Substitutions in a minibinder against an SRPBCC domain-containing protein from Luedemannella

The binder covered a stretch of beta strand near the N-terminus of this Luedemannella SRPBCC domain-containing protein, along with a neighboring strand, a loop and some helical surface. The site offered hydrophobic side chains at one end, an aspartate in the middle and arginines toward the other end. The 71-residue binder met it mainly with its second helix.

Target sequence, possibly one domain of the full protein: MAEIILDFFYAHPEARVWRGLTDSAQVAQWLMENDVVPRPGHRFRLRPVGLPGLDGLLHADVVRVDVGRALEMIWTAADLHLGVVWRLHPVPGGTVVEVLVTGYLGPGGHTRREQLGGALRTAFADRLPAVLAGGRLPG

Starting binder: MNLSFPPGASREEKEAVVEFAYELMELAKAELDEFMESFDEDSAEDYERLQALYNEEFEFKRQYYELARQL

Predicted structure:
Amino acid sequence: MAEIILDFFYAHPEARVWRGLTDSAQVAQWLMENDVVPRPGHRFRLRPVGLPGLDGLLHADVVRVDVGRALEMIWTAADLHLGVVWRLHPVPGGTVVEVLVTGYLGPGGHTRREQLGGALRTAFADRLPAVLAGGRLPG
Amino acid sequence: MNLSFPPGASREEKEAVVEFAYELMELAKAELDEFMESFDEDSAEDYERLQALYNEEFEFKRQYYELARQL
């Protein structure tokens, strides 16, 4: 079983960060092409391109939504089954986001965990801040 | 600071490294908490400092968890 635990700080209000994490067009800019809607029971697709540790089409289920506070999902493919959680904590000066990924990454899980952990760090640390700072919404 | 287990380290030596990593994480948290008491929301310099302090705490936290999981 794999476990990835990461934390990030963004100098933005929790409502802005929440939109960045849950608006499909914004998520496509910093993470991957997707059809996310933050509604319990919503099933959608994820198309990771160039994300080490994730290859091919993923299916996702939204398990729980605490609007502005948490999005809990399950991501699945033939060779993986992951619990995936984004949690937001308002703090003075901005928002802290906790990232928790747990589950099965198939054969070679240790290497795949390191690759996925690195890809998530790049996305959340480097790409998401640019989306948040730009103020742009695609389309 | 990057911590790792010395080659051939005993369980006790590994536990000492993990404990030190925890202490570094707690010190980084304390420094952040102290800075927050005087944080100025109108100061760009203070936002830069806040980001740096969070980054430091989170890197120590990640290091601690990675070492602890290897015990």

Nothing here was measured: the structures were predicted, and each outcome was read from a model's assessment of the interface. Every mutant was made from, and compared with, the best design at that point, called the parent.

The first mutant changed the binder's methionine 36, lysine 61 and arginine 69 all to tyrosine. Met36 had rested on the target's Pro92, Lys61 had formed a salt bridge with its Asp7, and Arg69 had sat near its like-charged Arg113. Computed binding went down sharply, and the model could not place the binder reliably. Losing the salt bridge may have mattered, but the substitutions could not be judged separately.

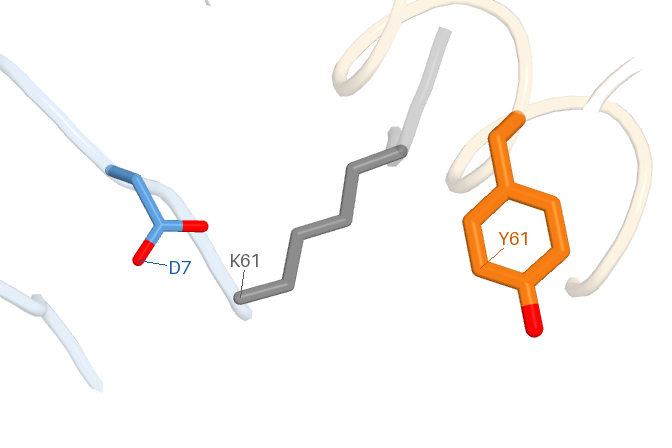
Lysine 61 to tyrosine, overlaid on the parent's pose near Asp7, with the old side chain gray, the new one orange and target residues blue. Throughout, dashed lines are the polar contacts of just the one model drawn; a bond that most other predictions lack is treated as absent in the text.

Next came tyrosine 65 to histidine with glutamine 70 to arginine. Tyr65 had only grazed the target's Ile5, and Gln70 had no lasting contact. Computed binding fell a long way, leaving no trustworthy pose. Such sparse contacts did not explain the loss.

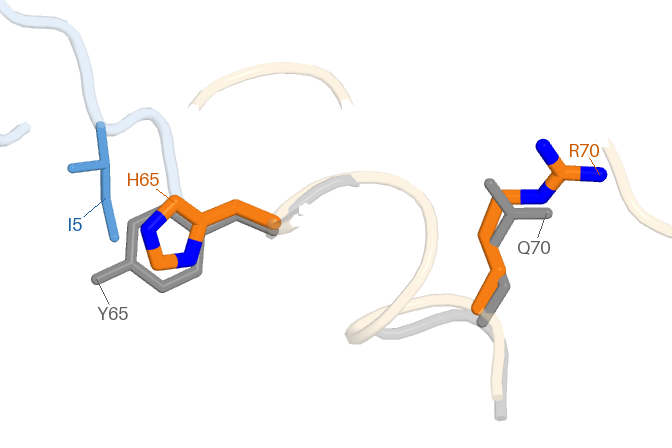
Tyrosine 65 to histidine and glutamine 70 to arginine, overlaid on the parent's pose, with the target's Ile5.

Tyrosine 54 to arginine replaced a ring that lay against the target's Phe9 and Val96. On its own, this sent computed binding far down, and the binder's position became uncertain. A flexible, charged side chain was probably a poor substitute for an aromatic ring on that hydrophobic patch.

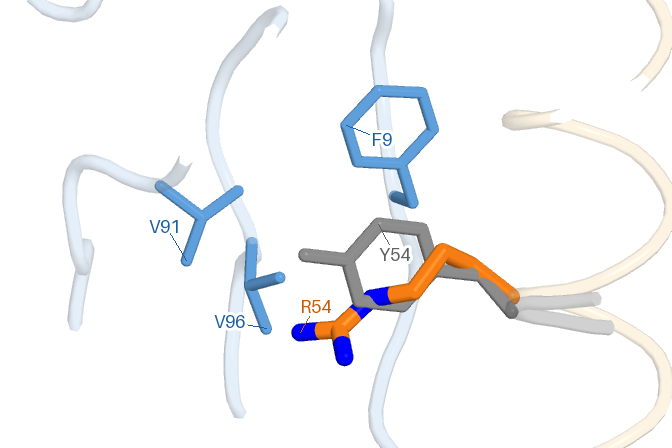
Tyrosine 54 to arginine beside the target's Phe9, Val91 and Val96.

One helical turn away, leucine 50 to tyrosine altered another neighbor of the target's Phe9. Computed binding dropped steeply, with no dependable docking. Tyrosine is longer and more rigid than leucine and carries a polar hydroxyl, so it may not have fitted the space.

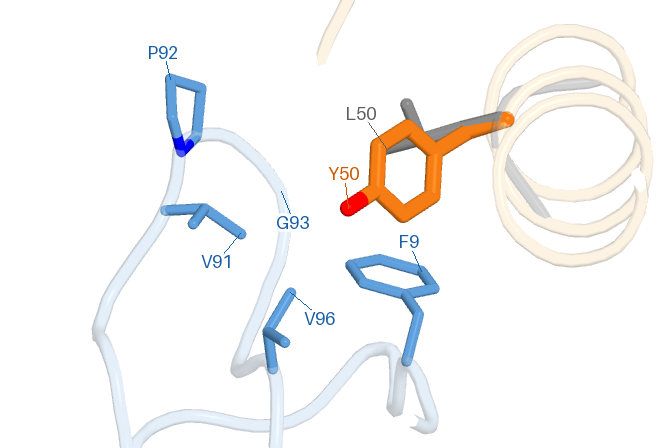
Leucine 50 to tyrosine, overlaid on the parent's pose, with the target's Phe9, Val91, Pro92, Gly93 and Val96.

Glutamate 66 to glutamine removed a charge while keeping nearly the same shape. Glu66 had formed a salt bridge with the target's Arg113, though it also lay near the like-charged Glu114. The result was a large fall in computed binding and an unresolved pose. The attraction to Arg113 apparently outweighed any repulsion from Glu114.

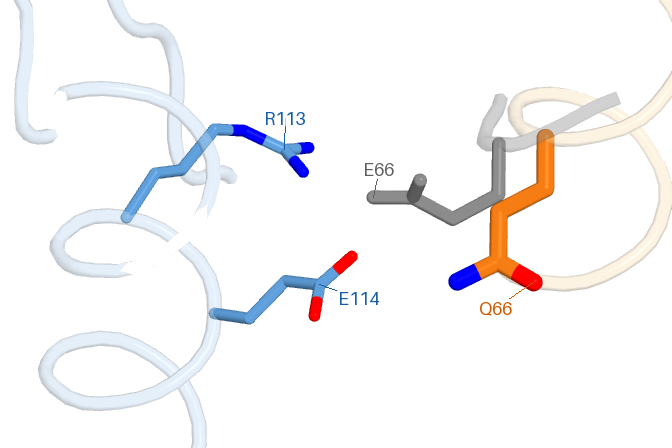
Glutamate 66 to glutamine near the target's Arg113 and Glu114.

Proline 6 to lysine, in a binder loop, was paired with glutamine 70 to arginine. Neither original residue touched the target consistently. Computed binding stayed about level, and the parent was kept. The new side chains made no regular contacts either, although the binder's Arg62 stopped packing against the target's Arg121. Arg70 was thus tolerable, at least in this pairing.

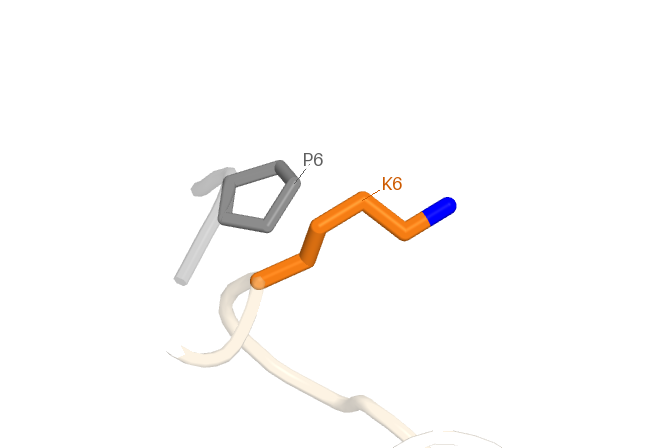
Proline 6 to lysine, with no target residue close enough to be drawn.

Another mutant combined phenylalanine 5 to tyrosine, tyrosine 65 to histidine and arginine 69 to tyrosine. Phe5, in a loop, had no stable target contact, Tyr65 brushed the target's Ile5, and Arg69 lay near its Arg113. Computed binding went down heavily, and no clear pose emerged. His65 had now appeared in two large losses, but never alone, so the cause stayed open.

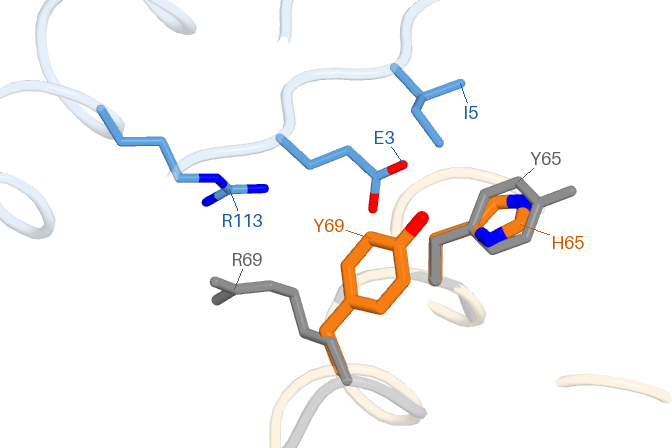
Arginine 69 to tyrosine and tyrosine 65 to histidine, overlaid on the parent's pose, with the target's Glu3, Ile5 and Arg113.

Arginine 69 to tyrosine was then tried with aspartate 40 to asparagine and glutamate 59 to aspartate. Loop residue Asp40 and helix residue Glu59 had no persistent target contacts, while Arg69 faced the positive charge of the target's Arg113. Computed binding went up, and this mutant became the parent. Tyr69 packed against the target's His110 and Arg113, whereas Asn40 and Asp59 stayed out of contact. Trading repulsion for ring packing was a plausible reason, though Tyr69 was not isolated and had not rescued the earlier mutants that carried it.

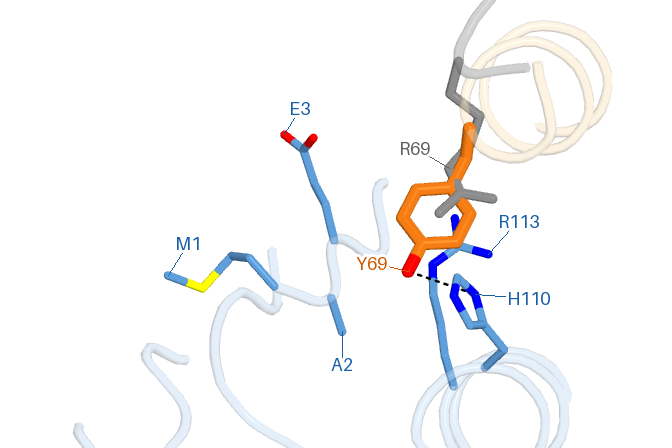
Arginine 69 to tyrosine among the target's Met1, Ala2, Glu3, His110 and Arg113.

On this parent, methionine 36 to arginine was combined with arginine 62 to lysine and glutamate 66 to glutamine. Met36 had touched the target's Pro92, Arg62 had lain along its Leu6 and like-charged Arg121, and Glu66 had paired with its Arg113. Down went computed binding, by a wide margin, with no reliable placement. Gln66 had already been very costly alone and could have been enough here.

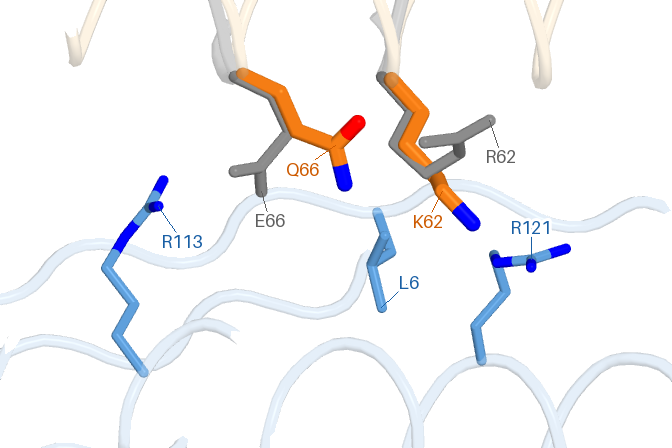
Arginine 62 to lysine and glutamate 66 to glutamine, overlaid on the parent's pose, with the target's Leu6, Arg113 and Arg121.

Tyrosine 47 to phenylalanine, glutamine 51 to asparagine and lysine 61 to phenylalanine came together. Tyr47 had covered the target's Ala11 and Gly93, Gln51 had packed on its Phe9 and hydrogen-bonded to that residue's backbone, and Lys61 had paired with its Asp7. Computed binding declined severely, and the pose was left in doubt. The shorter asparagine may have missed the backbone, and phenylalanine could not form a salt bridge, but neither effect was tested alone.

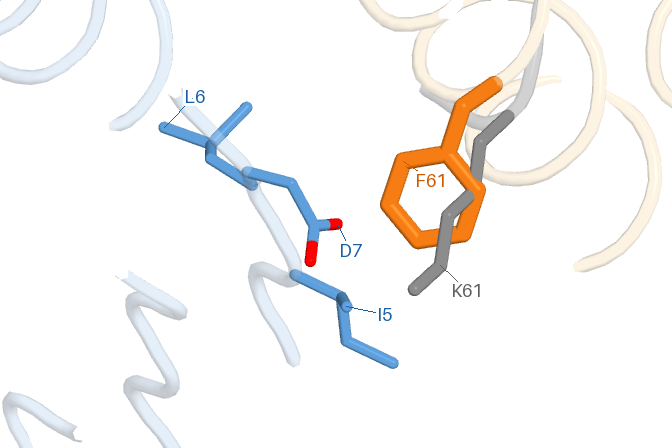
Lysine 61 to phenylalanine, overlaid on the parent's pose, with the target's Ile5, Leu6 and Asp7.

A further mutant carried lysine 61 to tyrosine, glutamate 66 to proline and tyrosine 69 to arginine. Lys61 and Glu66 had made salt bridges to the target's Asp7 and Arg113, and Tyr69 had rested against its His110 and Arg113. Computed binding plunged, and the model settled on no convincing arrangement. Both charge pairings were removed, and proline, lacking a backbone NH, probably disturbed the helix as well.

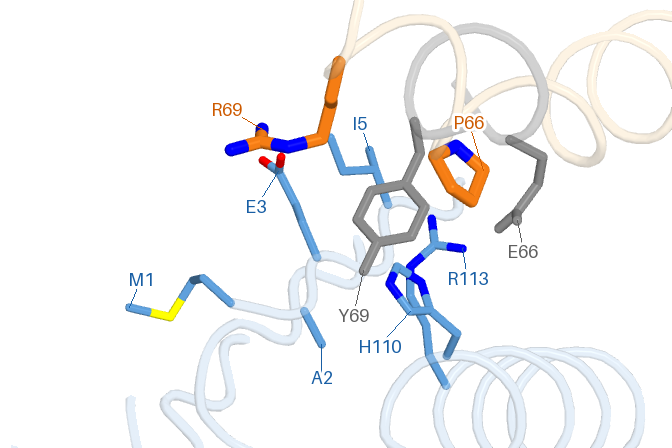
Tyrosine 69 to arginine and glutamate 66 to proline, overlaid on the parent's pose, with target residues including Glu3, Ile5, His110 and Arg113.

Three aromatic positions changed with tyrosine 54 to tryptophan, phenylalanine 58 to tyrosine and tyrosine 65 to aspartate. Tyr54 had contacted the target's Phe9 and Val96, Phe58 its Asp7, Phe8, Phe9 and Val96, and Tyr65 its Ile5. Computed binding went far down, without a credible pose. The larger side chains may have crowded a close fit, or aspartate may have been unwelcome beside an isoleucine.

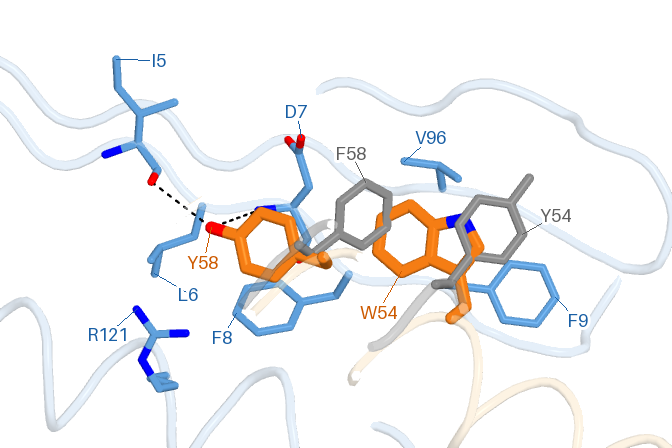
Tyrosine 54 to tryptophan and phenylalanine 58 to tyrosine, with target residues including Asp7, Phe8, Phe9 and Val96.

Glutamate 66 to isoleucine put a hydrophobic side chain in place of the partner of the target's Arg113. This single substitution lowered computed binding greatly and left the docking uncertain. With both a polar and a nonpolar neutral replacement faring badly, the negative charge looked like the important feature.

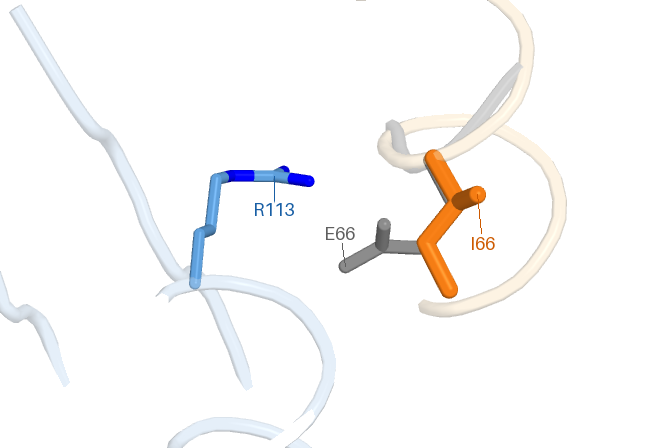
Glutamate 66 to isoleucine, overlaid on the parent's pose, beside the target's Arg113.

Glutamate 57 to leucine changed a second-helix residue that had no regular contact with the target. Computed binding rose, making this the new parent. Leu57 did not engage the target either, but the binder's Leu50 gained a contact with the target's Gly93. The contacts gave little explanation; leucine may have steadied the helix or its packing within the binder.

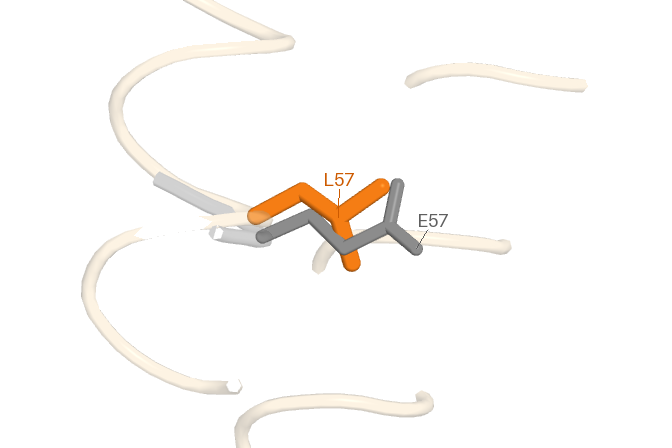
Glutamate 57 to leucine, with no target residue near enough to be shown.

Then came tyrosine 47 to phenylalanine, phenylalanine 58 to lysine and tyrosine 69 to glutamate. Tyr47 had lain on the target's Ala11 and Gly93, and Phe58 across its Asp7, Phe8, Phe9 and Val96. In this parent, Tyr69 had packed on the target's Arg113 and hydrogen-bonded to its Met1 backbone. Computed binding sank a long way, and the binder could not be placed with confidence. A charge replacing the central Phe58 ring was a likely cause, though not a demonstrated one.

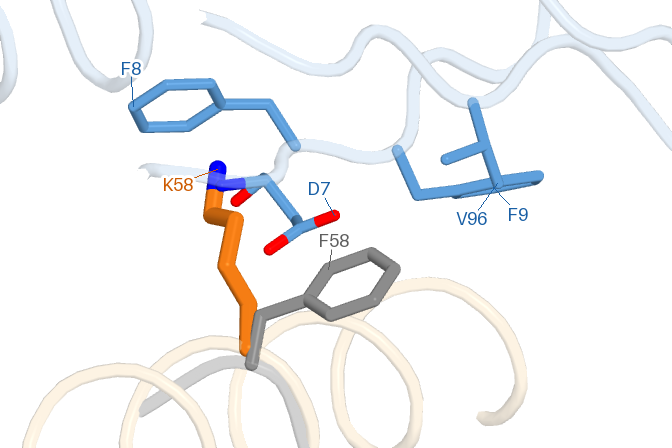
Phenylalanine 58 to lysine, overlaid on the parent's pose, with the target's Asp7, Phe8, Phe9 and Val96.

Arginine 62 to lysine was tried alone. Arg62 had packed against the target's Leu6 and Arg121, despite sharing the latter's charge. Computed binding went down substantially. Lys62 remained near Arg121 but lost the packing. The binder also lost Tyr47's contact with Gly93, Gln51's hydrogen bond to Phe9 and Glu66's salt bridge to Arg113, while its Lys61 gained a salt bridge to the target's Glu98. Lysine seemingly kept the repulsion without arginine's flat packing surface, letting the interface shift.

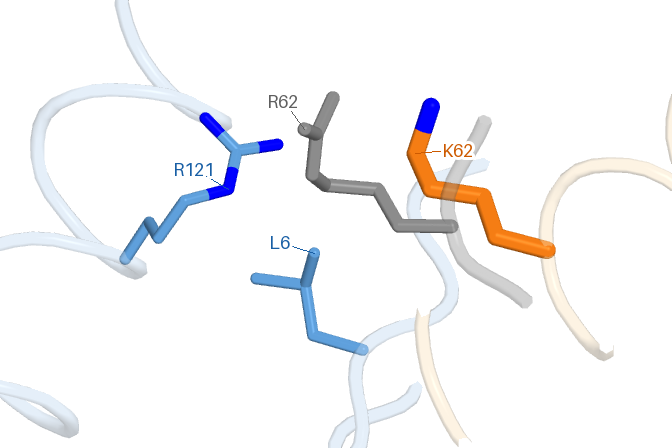
Arginine 62 to lysine near the target's Leu6 and Arg121.

Tyrosine 47 to lysine, leucine 50 to lysine and tyrosine 54 to phenylalanine altered successive helical turns. On the target, Tyr47 had touched Ala11 and Gly93, Leu50 had touched Phe9 and Gly93, and Tyr54 had touched Phe9 and Val96. A steep drop in computed binding followed, with no secure pose. Lysines probably suited this nonpolar surface poorly, and the effect of Phe54 could not be separated from theirs.

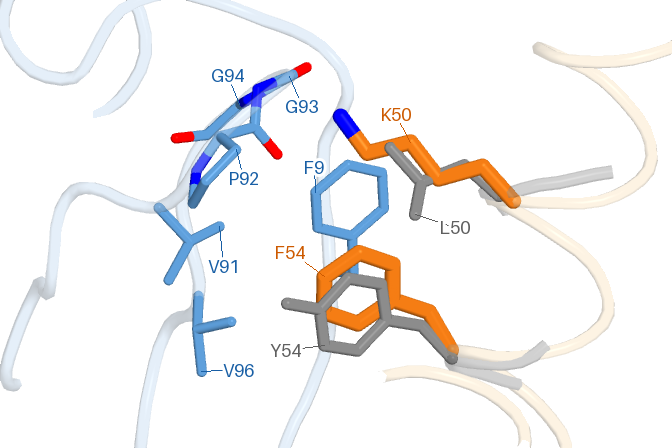
Tyrosine 54 to phenylalanine and leucine 50 to lysine, overlaid on the parent's pose, with target residues including Phe9, Gly93 and Val96.

Arginine 62 to phenylalanine was paired with tyrosine 65 to histidine. Arg62 had rested on the target's Leu6 and like-charged Arg121, and Tyr65 on its Ile5. Computed binding went up, and both substitutions were kept. Phe62 and His65 preserved those packing contacts, while the binder's Asp59 gained a salt bridge to Arg121 and its Tyr69 gained contact with the target's Glu3. Phenylalanine plausibly supplied a flat surface without the repulsion, freeing Arg121 to pair with Asp59. Neither substitution was isolated, but His65 was evidently acceptable here despite its earlier appearances in large losses.

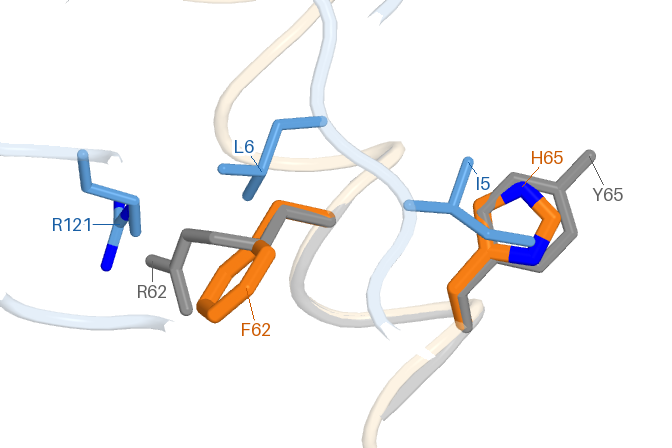
Arginine 62 to phenylalanine and tyrosine 65 to histidine beside the target's Ile5, Leu6 and Arg121.

That mutant was the best overall, with computed binding far above the start and a confidently predicted interface. It carried Asn40, Leu57, Asp59, Phe62, His65 and Tyr69.

Final binder: MNLSFPPGASREEKEAVVEFAYELMELAKAELDEFMESFNEDSAEDYERLQALYNELFDFKFQYHELAYQL

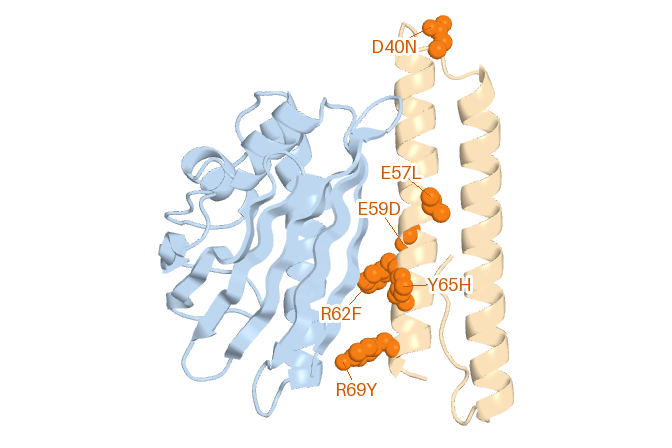
The whole final complex, with the target pale blue, the binder pale orange and the side chains that differ from the start as orange spheres.

For this target, the predictions favored a helix presenting Tyr47, Leu50, Tyr54 and Phe58 to the patch around the target's Phe9, Ala11, Gly93 and Val96, with the binder's Met36 and Phe39 covering the target's Pro92 and Gly93. They favored keeping Gln51 for the target's Phe9 backbone and Lys61 for its Asp7, though those positions changed only in combinations. Near the target's arginines, they favored acids and rings: Glu66 and Tyr69 for Arg113, and Asp59 and Phe62 for Arg121, with a ring at binder position 65 against the target's Ile5. Leucine was preferred to glutamate at position 57, outside the interface. The clearest things to avoid, each costly to computed binding on its own, were neutralizing Glu66, arginine at 54, tyrosine at 50 and lysine at 62.